# Fitting a minibinder to a DUF1795 domain

This site on a DUF1795 domain-containing protein from Pseudomonadota posed a problem of mixed chemistry. Aliphatic and aromatic side chains lay beside charged and polar ones, so a binder had to cover the greasy surface without cutting polar groups off from water or a partner.

Target sequence: MKIAIPSDKGMSFYWWPKLPSVSGWHQDKDSSFHYSVNALAPDNSTFSNAETVIYAKAIYKPRDPEVKSIEMLIARDKKEFLTSVPSVKTQEVKPLITADGKQFKSFTFFPNGPGSWERVTYGEEGEFFLIFTISSRSKSGYDAAEGTYEKLISLYKE

Starting minibinder, 66 residues: SQLTRIIKWMIKEFLKEVIKLIKENPELSKEELLKKIKKMLKLFIKAIIEVIEEYIEDPFWDDDDQ

Folding the sequences together gives this model.
């Protein structure tokens, strides 16, 4: 569901991409509304206390007019990761294919020191950029959940 | 209900936009600001109605059970 909020300059749209159900994970609805994302956590945990989480968000393009392409969005994210985690190693990895056949570019952001192990997958649908993230406080937690993350995206469709 | 959560979230975001309008336009008169806010409020009511309609047809925040 896309939700419209009026502003002085027109309508601003918000969207939480609906993620399919996967075994062993649940949507943390409180965290989803708090962070304005679709926040997922392993069963018996919360988004805030879990070692590994998955979340999805959509960015309404007119709300951020300086980002004129998905390539610019990715470049900005790479810069932000490097600023916040100076040791980060950025690597483009295999793209992920959605249930409706869209090919989304995927990158890992792995720290060499303090930080979280992340993978971010970038898509585009109409007036939105889509961002699907897995983040883990440990490499072992990341490795245990990467398959779930890939499956979620493979089942995604508009 | 999840509808209540959605509506509360929308109200919060709308109020942020109203506050932003006021803060970013200190040169506007009270009458000019109120005119802009009234226009935004009309659009917001329409947006709430659309969310309620969609929720009645397909509650998107319910778990996908099952």
């Amino acid at each position: 569901m896309k939700i419209a909020i009026p502003s002085d300059k027109g309508m601003s749209f918000y969207w939480w991409p609906k993620l399919p159900s996967v075994s062993g994970w649940h949507q943390d609805k409180d965290s989803s509304f708090h962070y304005s994302v679709n926040a997922l956590a392993p069963d018996n945990s919360t988004f805030s206390n879990a070692e590994t989480v998955i979340y999805a968000k959509a960015i309404y393009k007119p709300r951020d007019p300086e980002v004129k392409s998905i390539e610019m969005l990715i470049a900005r994210d790479k810069k932000e990761f490097l600023t916040s985690v100076p040791s980060v190693k950025t690597q483009e990895v295999k793209p992920l294919i959605t249930a409706d056949g869209k090919q989304f570019k995927s990158f890992t952001f792995f720290p060499n020191g303090p930080g979280s192990w992340e993978r971010v997958t970038y898509g585009e649908e109409g007036e939105f950029f889509l961002i699907f993230t897995i983040s883990s406080r440990s490499k072992s937690g990341y490795d245990a959940a990467e398959g779930t993350y890939e499956k979620l995206i493979s089942l995604y469709k508009e | 209900s999840q509808l209540t959560r959605i509506i509360k979230w929308m109200i919060k975001e709308f109020l942020k936009e109203v506050i932003k309008l006021i803060k970013e336009n200190p040169e506007l008169s009270k009458e000019e600001l109120l005119k802009k806010i009234k226009k935004m409020l009309k659009l917001f009511i329409k947006a709430i109605i659309e969310v309620i309609e969609e929720y009645i047809e397909d509650p998107f925040w319910d778990d996908d059970d099952q």

All structures and outcomes here were predicted by modelling, and none was checked by experiment. Every swap was made in the binder, and each design was compared with the parent sequence, meaning the best one up to that point.

## 1. V51A

With V51A, in helix 2, the modelled interaction got much stronger. The starting binder had no reliable pose, whereas this one settled onto the target. Ala51 itself made no consistent target contact, so the benefit may have been indirect, with the smaller side chain letting the helices sit better. This became the parent sequence.

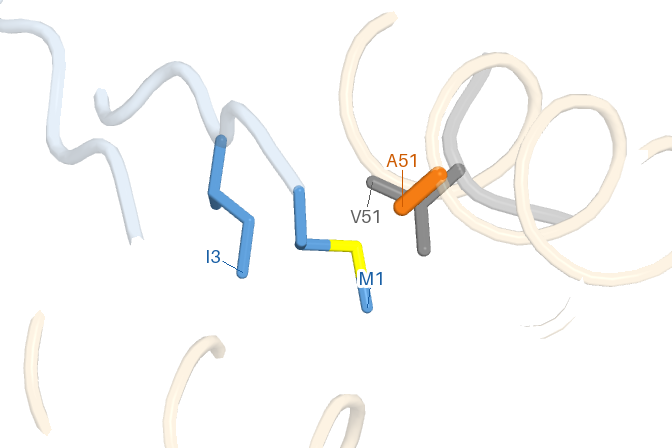
V51A near target Met1 and Ile3, with the old side chain gray, the new one orange and target residues blue. These views use one predicted model apiece and draw its polar contacts as dashes; the text counts only contacts that most of the models share.

## 2. W9R

W9R, in helix 1, was predicted to be strongly deleterious. Trp9 had packed against the target's Ile3, Ile5, Tyr14, Trp16 and Phe33, and with arginine no dependable pose remained. That hydrophobic patch probably suited a broad indole ring far better than a flexible, charged chain.

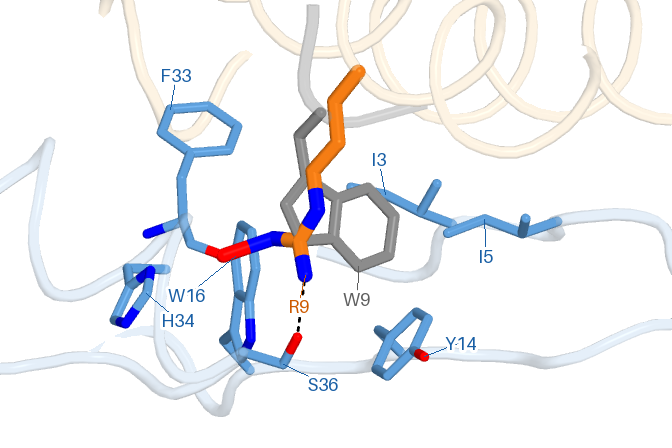
W9R with target Ile3, Ile5, Tyr14, Trp16 and Phe33.

## 3. E13D, F14W and E17Q

These helix 1 swaps together underperformed badly in silico. Glu13, Phe14 and Glu17 had rested on target Ile5, Pro6 and Ser7, respectively, and the variant's placement became uncertain. A shorter acid, a larger ring and a lost charge arrived at once, so none could be singled out.

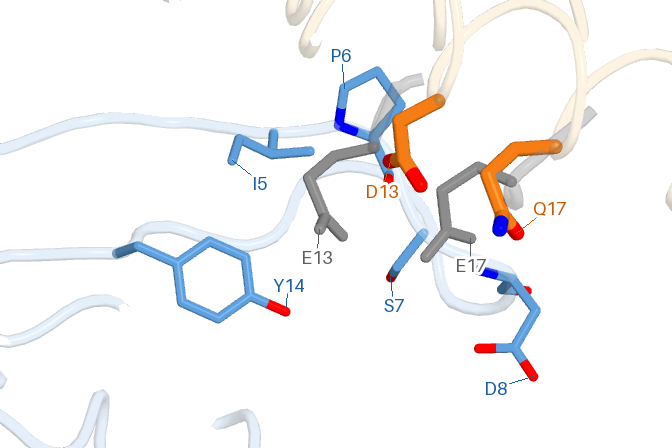
E17Q and E13D beside target Ile5, Pro6 and Ser7.

## 4. W9M, F14W and D64Q

The modelled interaction got much weaker with W9M, F14W and D64Q, and no convincing pose emerged. Methionine kept position 9 hydrophobic but gave up the ring that had covered the target's aromatic patch. Tryptophan added bulk where Phe14 had met target Pro6, and glutamine removed the charge behind a salt bridge from the binder's tail to target Lys29. Any of these could have mattered.

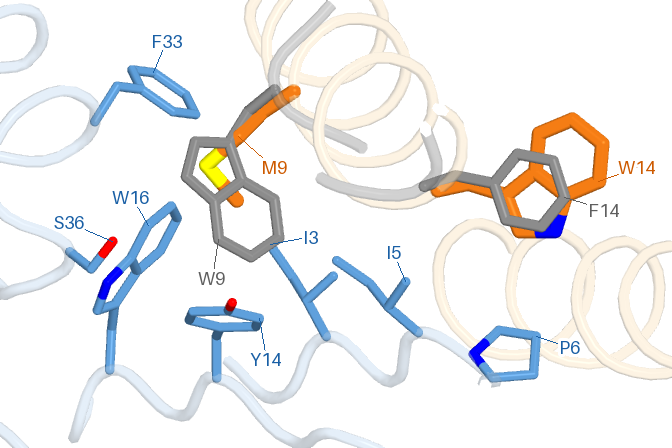
W9M and F14W with target Ile3, Ile5, Pro6, Tyr14, Trp16 and Phe33.

## 5. M10S, E13R and D63L

Combining M10S, E13R and D63L was predicted to be deleterious. Met10 had packed on target Ile3 and Ile5, which the small, polar serine only grazed. Arg13 still lay against Ile5, as the glutamate had. In the tail, Asp63 had brushed target Lys29, and leucine merely brushed Lys29 and Gln27. Thinner packing at position 10 was a plausible cause, though it was not isolated.

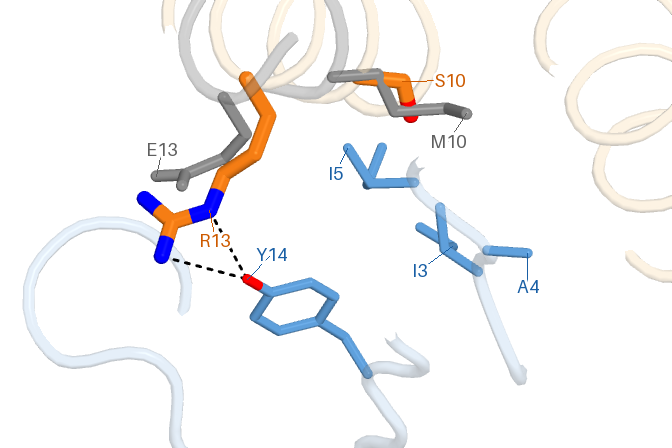
E13R and M10S near target Ile3 and Ile5.

## 6. E17Q, F44W and F60V

The design carrying E17Q, F44W and F60V underperformed by a wide margin in silico and lacked a trustworthy pose. Glu17 had touched target Ser7, and Phe44 in helix 2 had packed on target Pro6. Phe60, in the tail, had lain against the target's Met1, Trp16 and Lys18. Valine may have been too short to span that surface, but the other swaps could also have contributed.

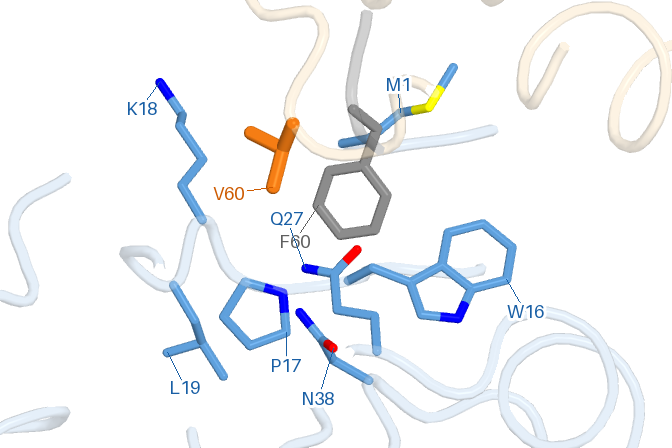
F60V with target Met1, Trp16 and Lys18.

## 7. L43F

L43F alone made the modelled interaction far weaker. Leu43, in helix 2, had fitted against target Pro6 and Met11, while the phenylalanine variant had no well-defined pose. Both side chains are hydrophobic, which suggested a problem of shape or size, with a rigid ring unable to fit where branched leucine had.

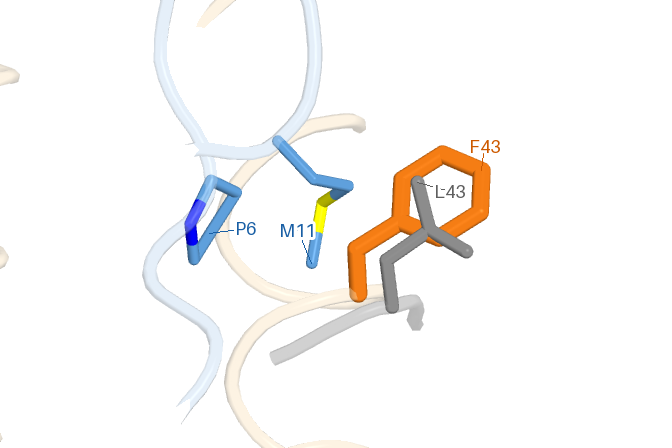
L43F beside target Pro6 and Met11.

## 8. E13N, F44Y and D64E

Together, E13N, F44Y and D64E were predicted to be highly deleterious. The parent's contacts from Glu13 to target Ile5, Phe44 to Pro6 and Asp64 to Lys29 gave way to an uncertain pose. Each swap looked mild, yet asparagine shortened the reach, tyrosine added a hydroxyl near nonpolar surface, and glutamate moved the charge outward. Their effects could not be separated.

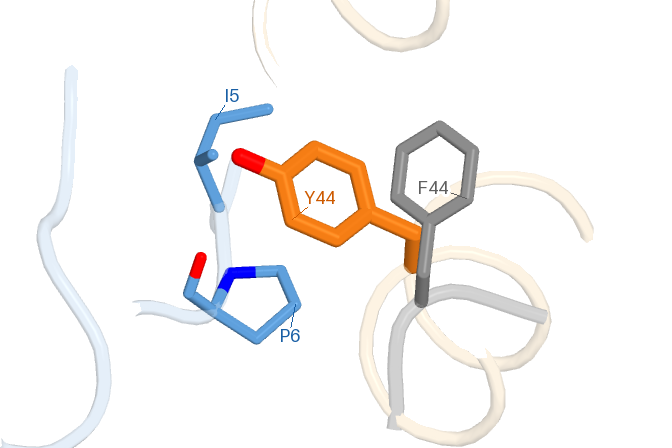
F44Y near target Ile5 and Pro6, with the variant laid onto the earlier design's pose.

## 9. L21R

In silico, L21R underperformed severely. Leu21, late in helix 1, had packed against target Asp8. Arginine might have been expected to pair with that acid, but the model found no reliable pose. The target contacts did not explain this, although leucine may also have supported the binder's own fold.

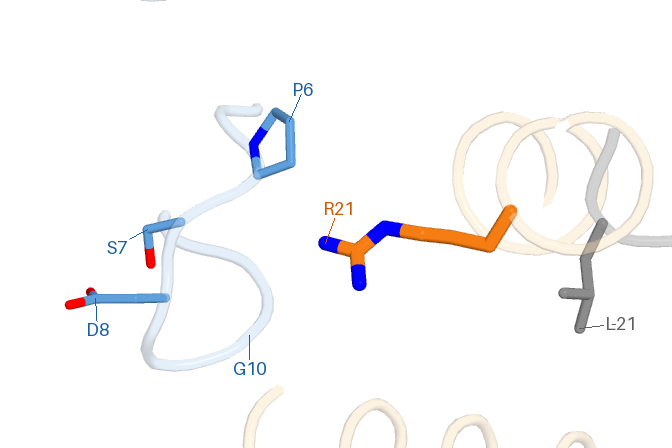
L21R near target Pro6, Ser7 and Asp8.

## 10. R5M, Y55N and W61F

R5M, Y55N and W61F were jointly predicted to be highly beneficial. Arg5, in helix 1, had formed a salt bridge with target Asp30 and packed on Lys29 and Phe33, but its charge sat close to that of Lys29. Methionine packed on all of these residues, presumably without the repulsion. Position 55, in helix 2, had no lasting target contact before or after.

In the tail, Phe61 kept the tryptophan's packing on target Gln27, Lys29, Ser32 and Phe33, but gave up Trp16, Asn38 and a hydrogen bond to Gln27. Nearby, the backbones of binder Pro59 and Phe60 gained hydrogen bonds to target Lys18 and Gln27, respectively, and binder Asp62 gained one to Ser21. Binder Gln2 lost contact with Lys29, as did Trp9 with Ile5. No single swap could take the credit, and all three entered the parent sequence.

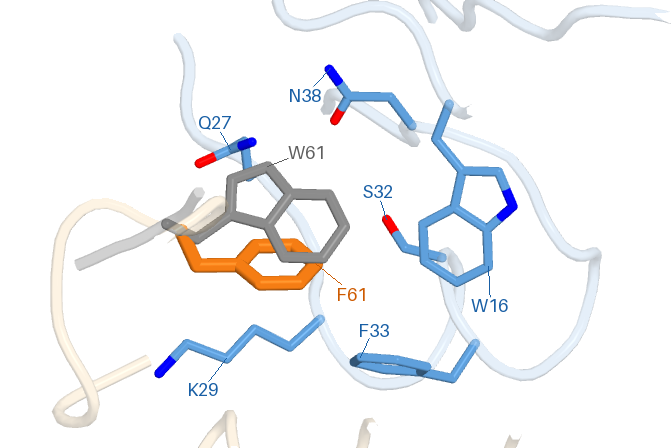
W61F with target Trp16, Gln27, Lys29, Ser32, Phe33 and Asn38.

## 11. F60W

The modelled interaction weakened sharply with F60W. Phe60 had packed on the target's Met1, Trp16, Pro17, Lys18 and Asn38. Tryptophan kept Met1 and Trp16, reached Ile3 and Phe33, and hydrogen-bonded to the Met1 backbone. However, the backbone bond to target Gln27 disappeared, along with binder Asp58's salt bridge to Lys18. The larger ring apparently pulled the tail away from its polar partners.

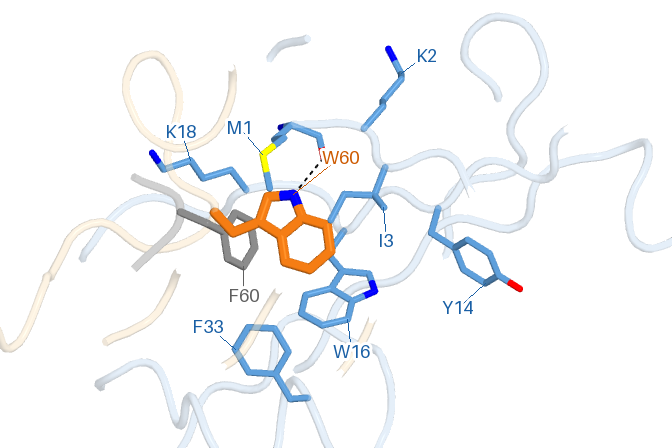
F60W with target Met1, Ile3, Trp16, Lys18 and Phe33.

## 12. E13Q, A47K and F61M

The combination of E13Q, A47K and F61M underperformed in silico. Gln13 preserved the contact with target Ile5, and Lys47 in helix 2 packed on target Ala4 and Met11, where alanine had only skimmed Ala4. Met61 retained Gln27 but lost the target's Lys29, Ser32 and Phe33, while binder Asp58 switched its salt bridge from Lys18 to Lys29. A rearranged tail may have outweighed the added packing.

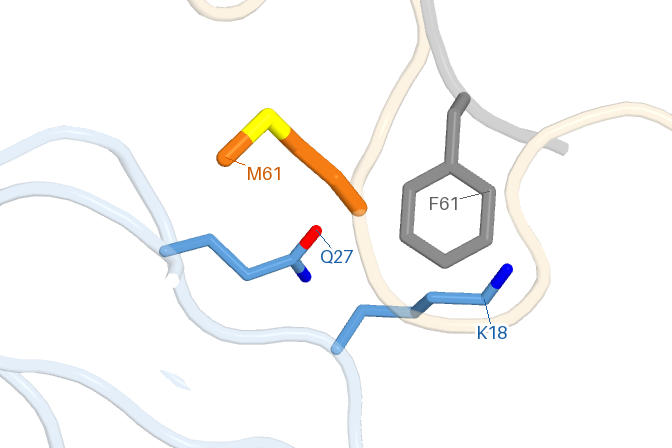
F61M near target Lys18 and Gln27, with the old binder laid onto the new pose.

## 13. F61Y

F61Y was predicted to be very deleterious, despite adding only a hydroxyl. Tyr61 packed only on target Gln27, leaving the helix that carries Lys29, Ser32 and Phe33. Binder Asp58 and Pro59 also lost their polar bonds to target Lys18. The hydroxyl probably could not be accommodated in phenylalanine's spot, forcing the tail to shift.

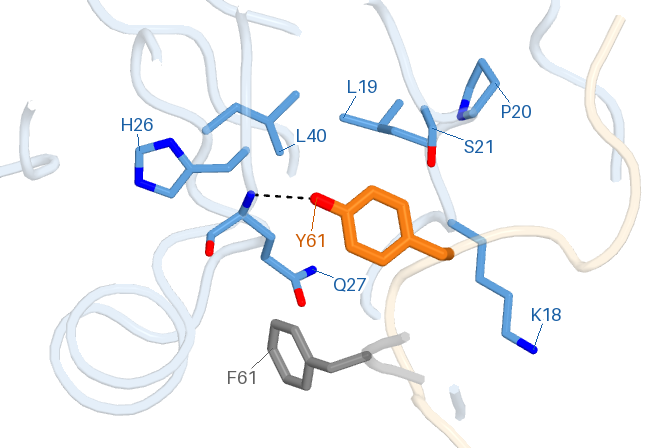
F61Y near target Lys18, Ser21 and Gln27, with the old binder laid onto the new pose.

## 14. L43W

With L43W, the modelled interaction became far weaker. Tryptophan packed on target Pro6 and Met11 just as leucine had, so the contacts alone offered no explanation. Taken with L43F, the result suggested that this position had little room for an aromatic ring.

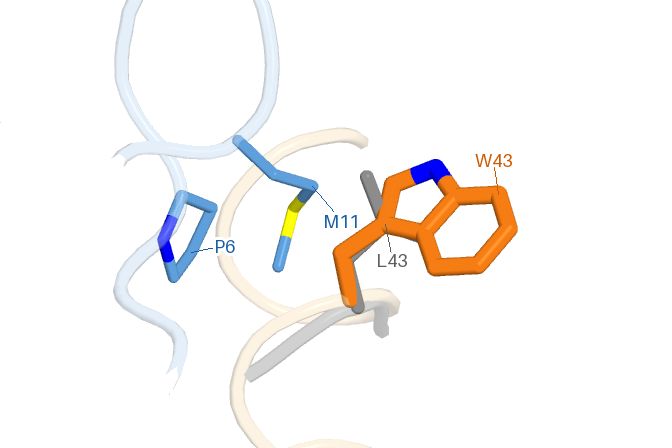
L43W against target Pro6 and Met11.

## 15. E13A, E17D and A51M

E13A, E17D and A51M underperformed heavily in silico, leaving the binder without a settled pose. The first two shortened side chains that had reached target Ile5 and Ser7. The third put bulk back where Ala51 had just grazed target Ile3 in this parent. That agreed with a preference for a small residue there, without proving it.

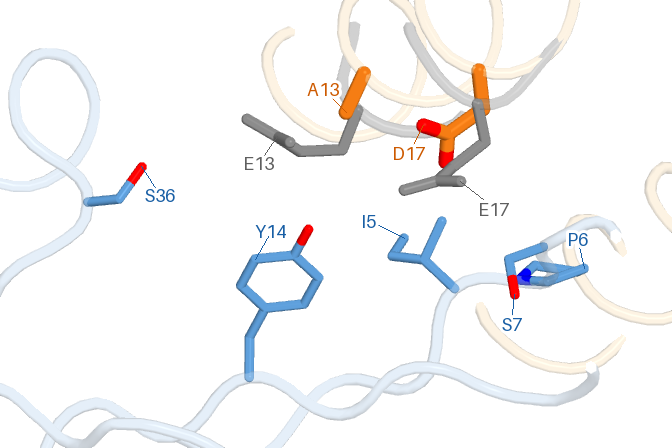
E13A and E17D near target Ile5 and Ser7, with the variant laid onto the earlier design's pose.

## 16. M5K, M10L and L43A

M5K, M10L and L43A made the modelled interaction much weaker. Lys5 formed a salt bridge with target Asp30 and kept Phe33, but lost methionine's packing on Lys29. Leu10 still covered target Ile3 and Ile5, whereas Ala43 kept Pro6 and no longer reached Met11. The salt bridge seemingly failed to offset the lost packing, though no swap was isolated.

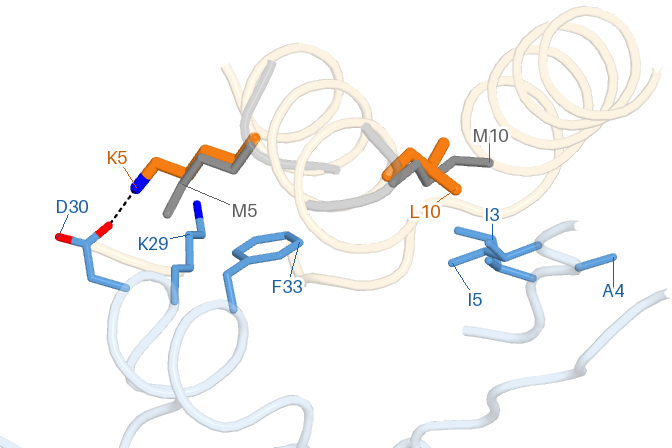
M5K and M10L with target Ile3, Ile5, Lys29, Asp30 and Phe33.

## What this target wants from a binder

Design 10, carrying V51A, R5M, Y55N and W61F, was the best overall. It far outperformed the start in silico and had a confidently predicted interface.

Final sequence: SQLTMIIKWMIKEFLKEVIKLIKENPELSKEELLKKIKKMLKLFIKAIIEAIEENIEDPFFDDDDQ

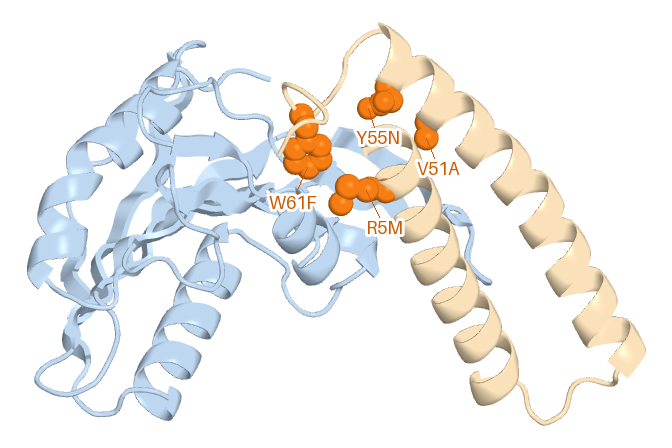
The final complex, with the target pale blue, the binder pale orange and side chains that differ from the start as orange spheres.

The predictions favored hydrophobic side chains of closely matched size. In helix 1, binder Trp9 covered the target's Ile3, Tyr14, Trp16 and Phe33 and hydrogen-bonded to Ser36, flanked by Ile6 and Met10. Binder Phe14, Met40, Leu43 and Phe44 gathered around target Pro6. In the tail, phenylalanine was favored at both 60 and 61, alongside polar links from binder Asp58 and Pro59 to target Lys18 and from Asp62 to Ser21. At the other end of the site, binder Lys36 paired with target Asp8.

The models also favored alanine over valine at binder position 51 and, less certainly, neutral methionine at 5. They argued against arginine at 9 or 21, aromatic rings at 43, tryptophan at 60 and tyrosine at 61. Preferences at 10, 13, 14, 17 and 44 remained tentative, because those positions only ever changed along with others.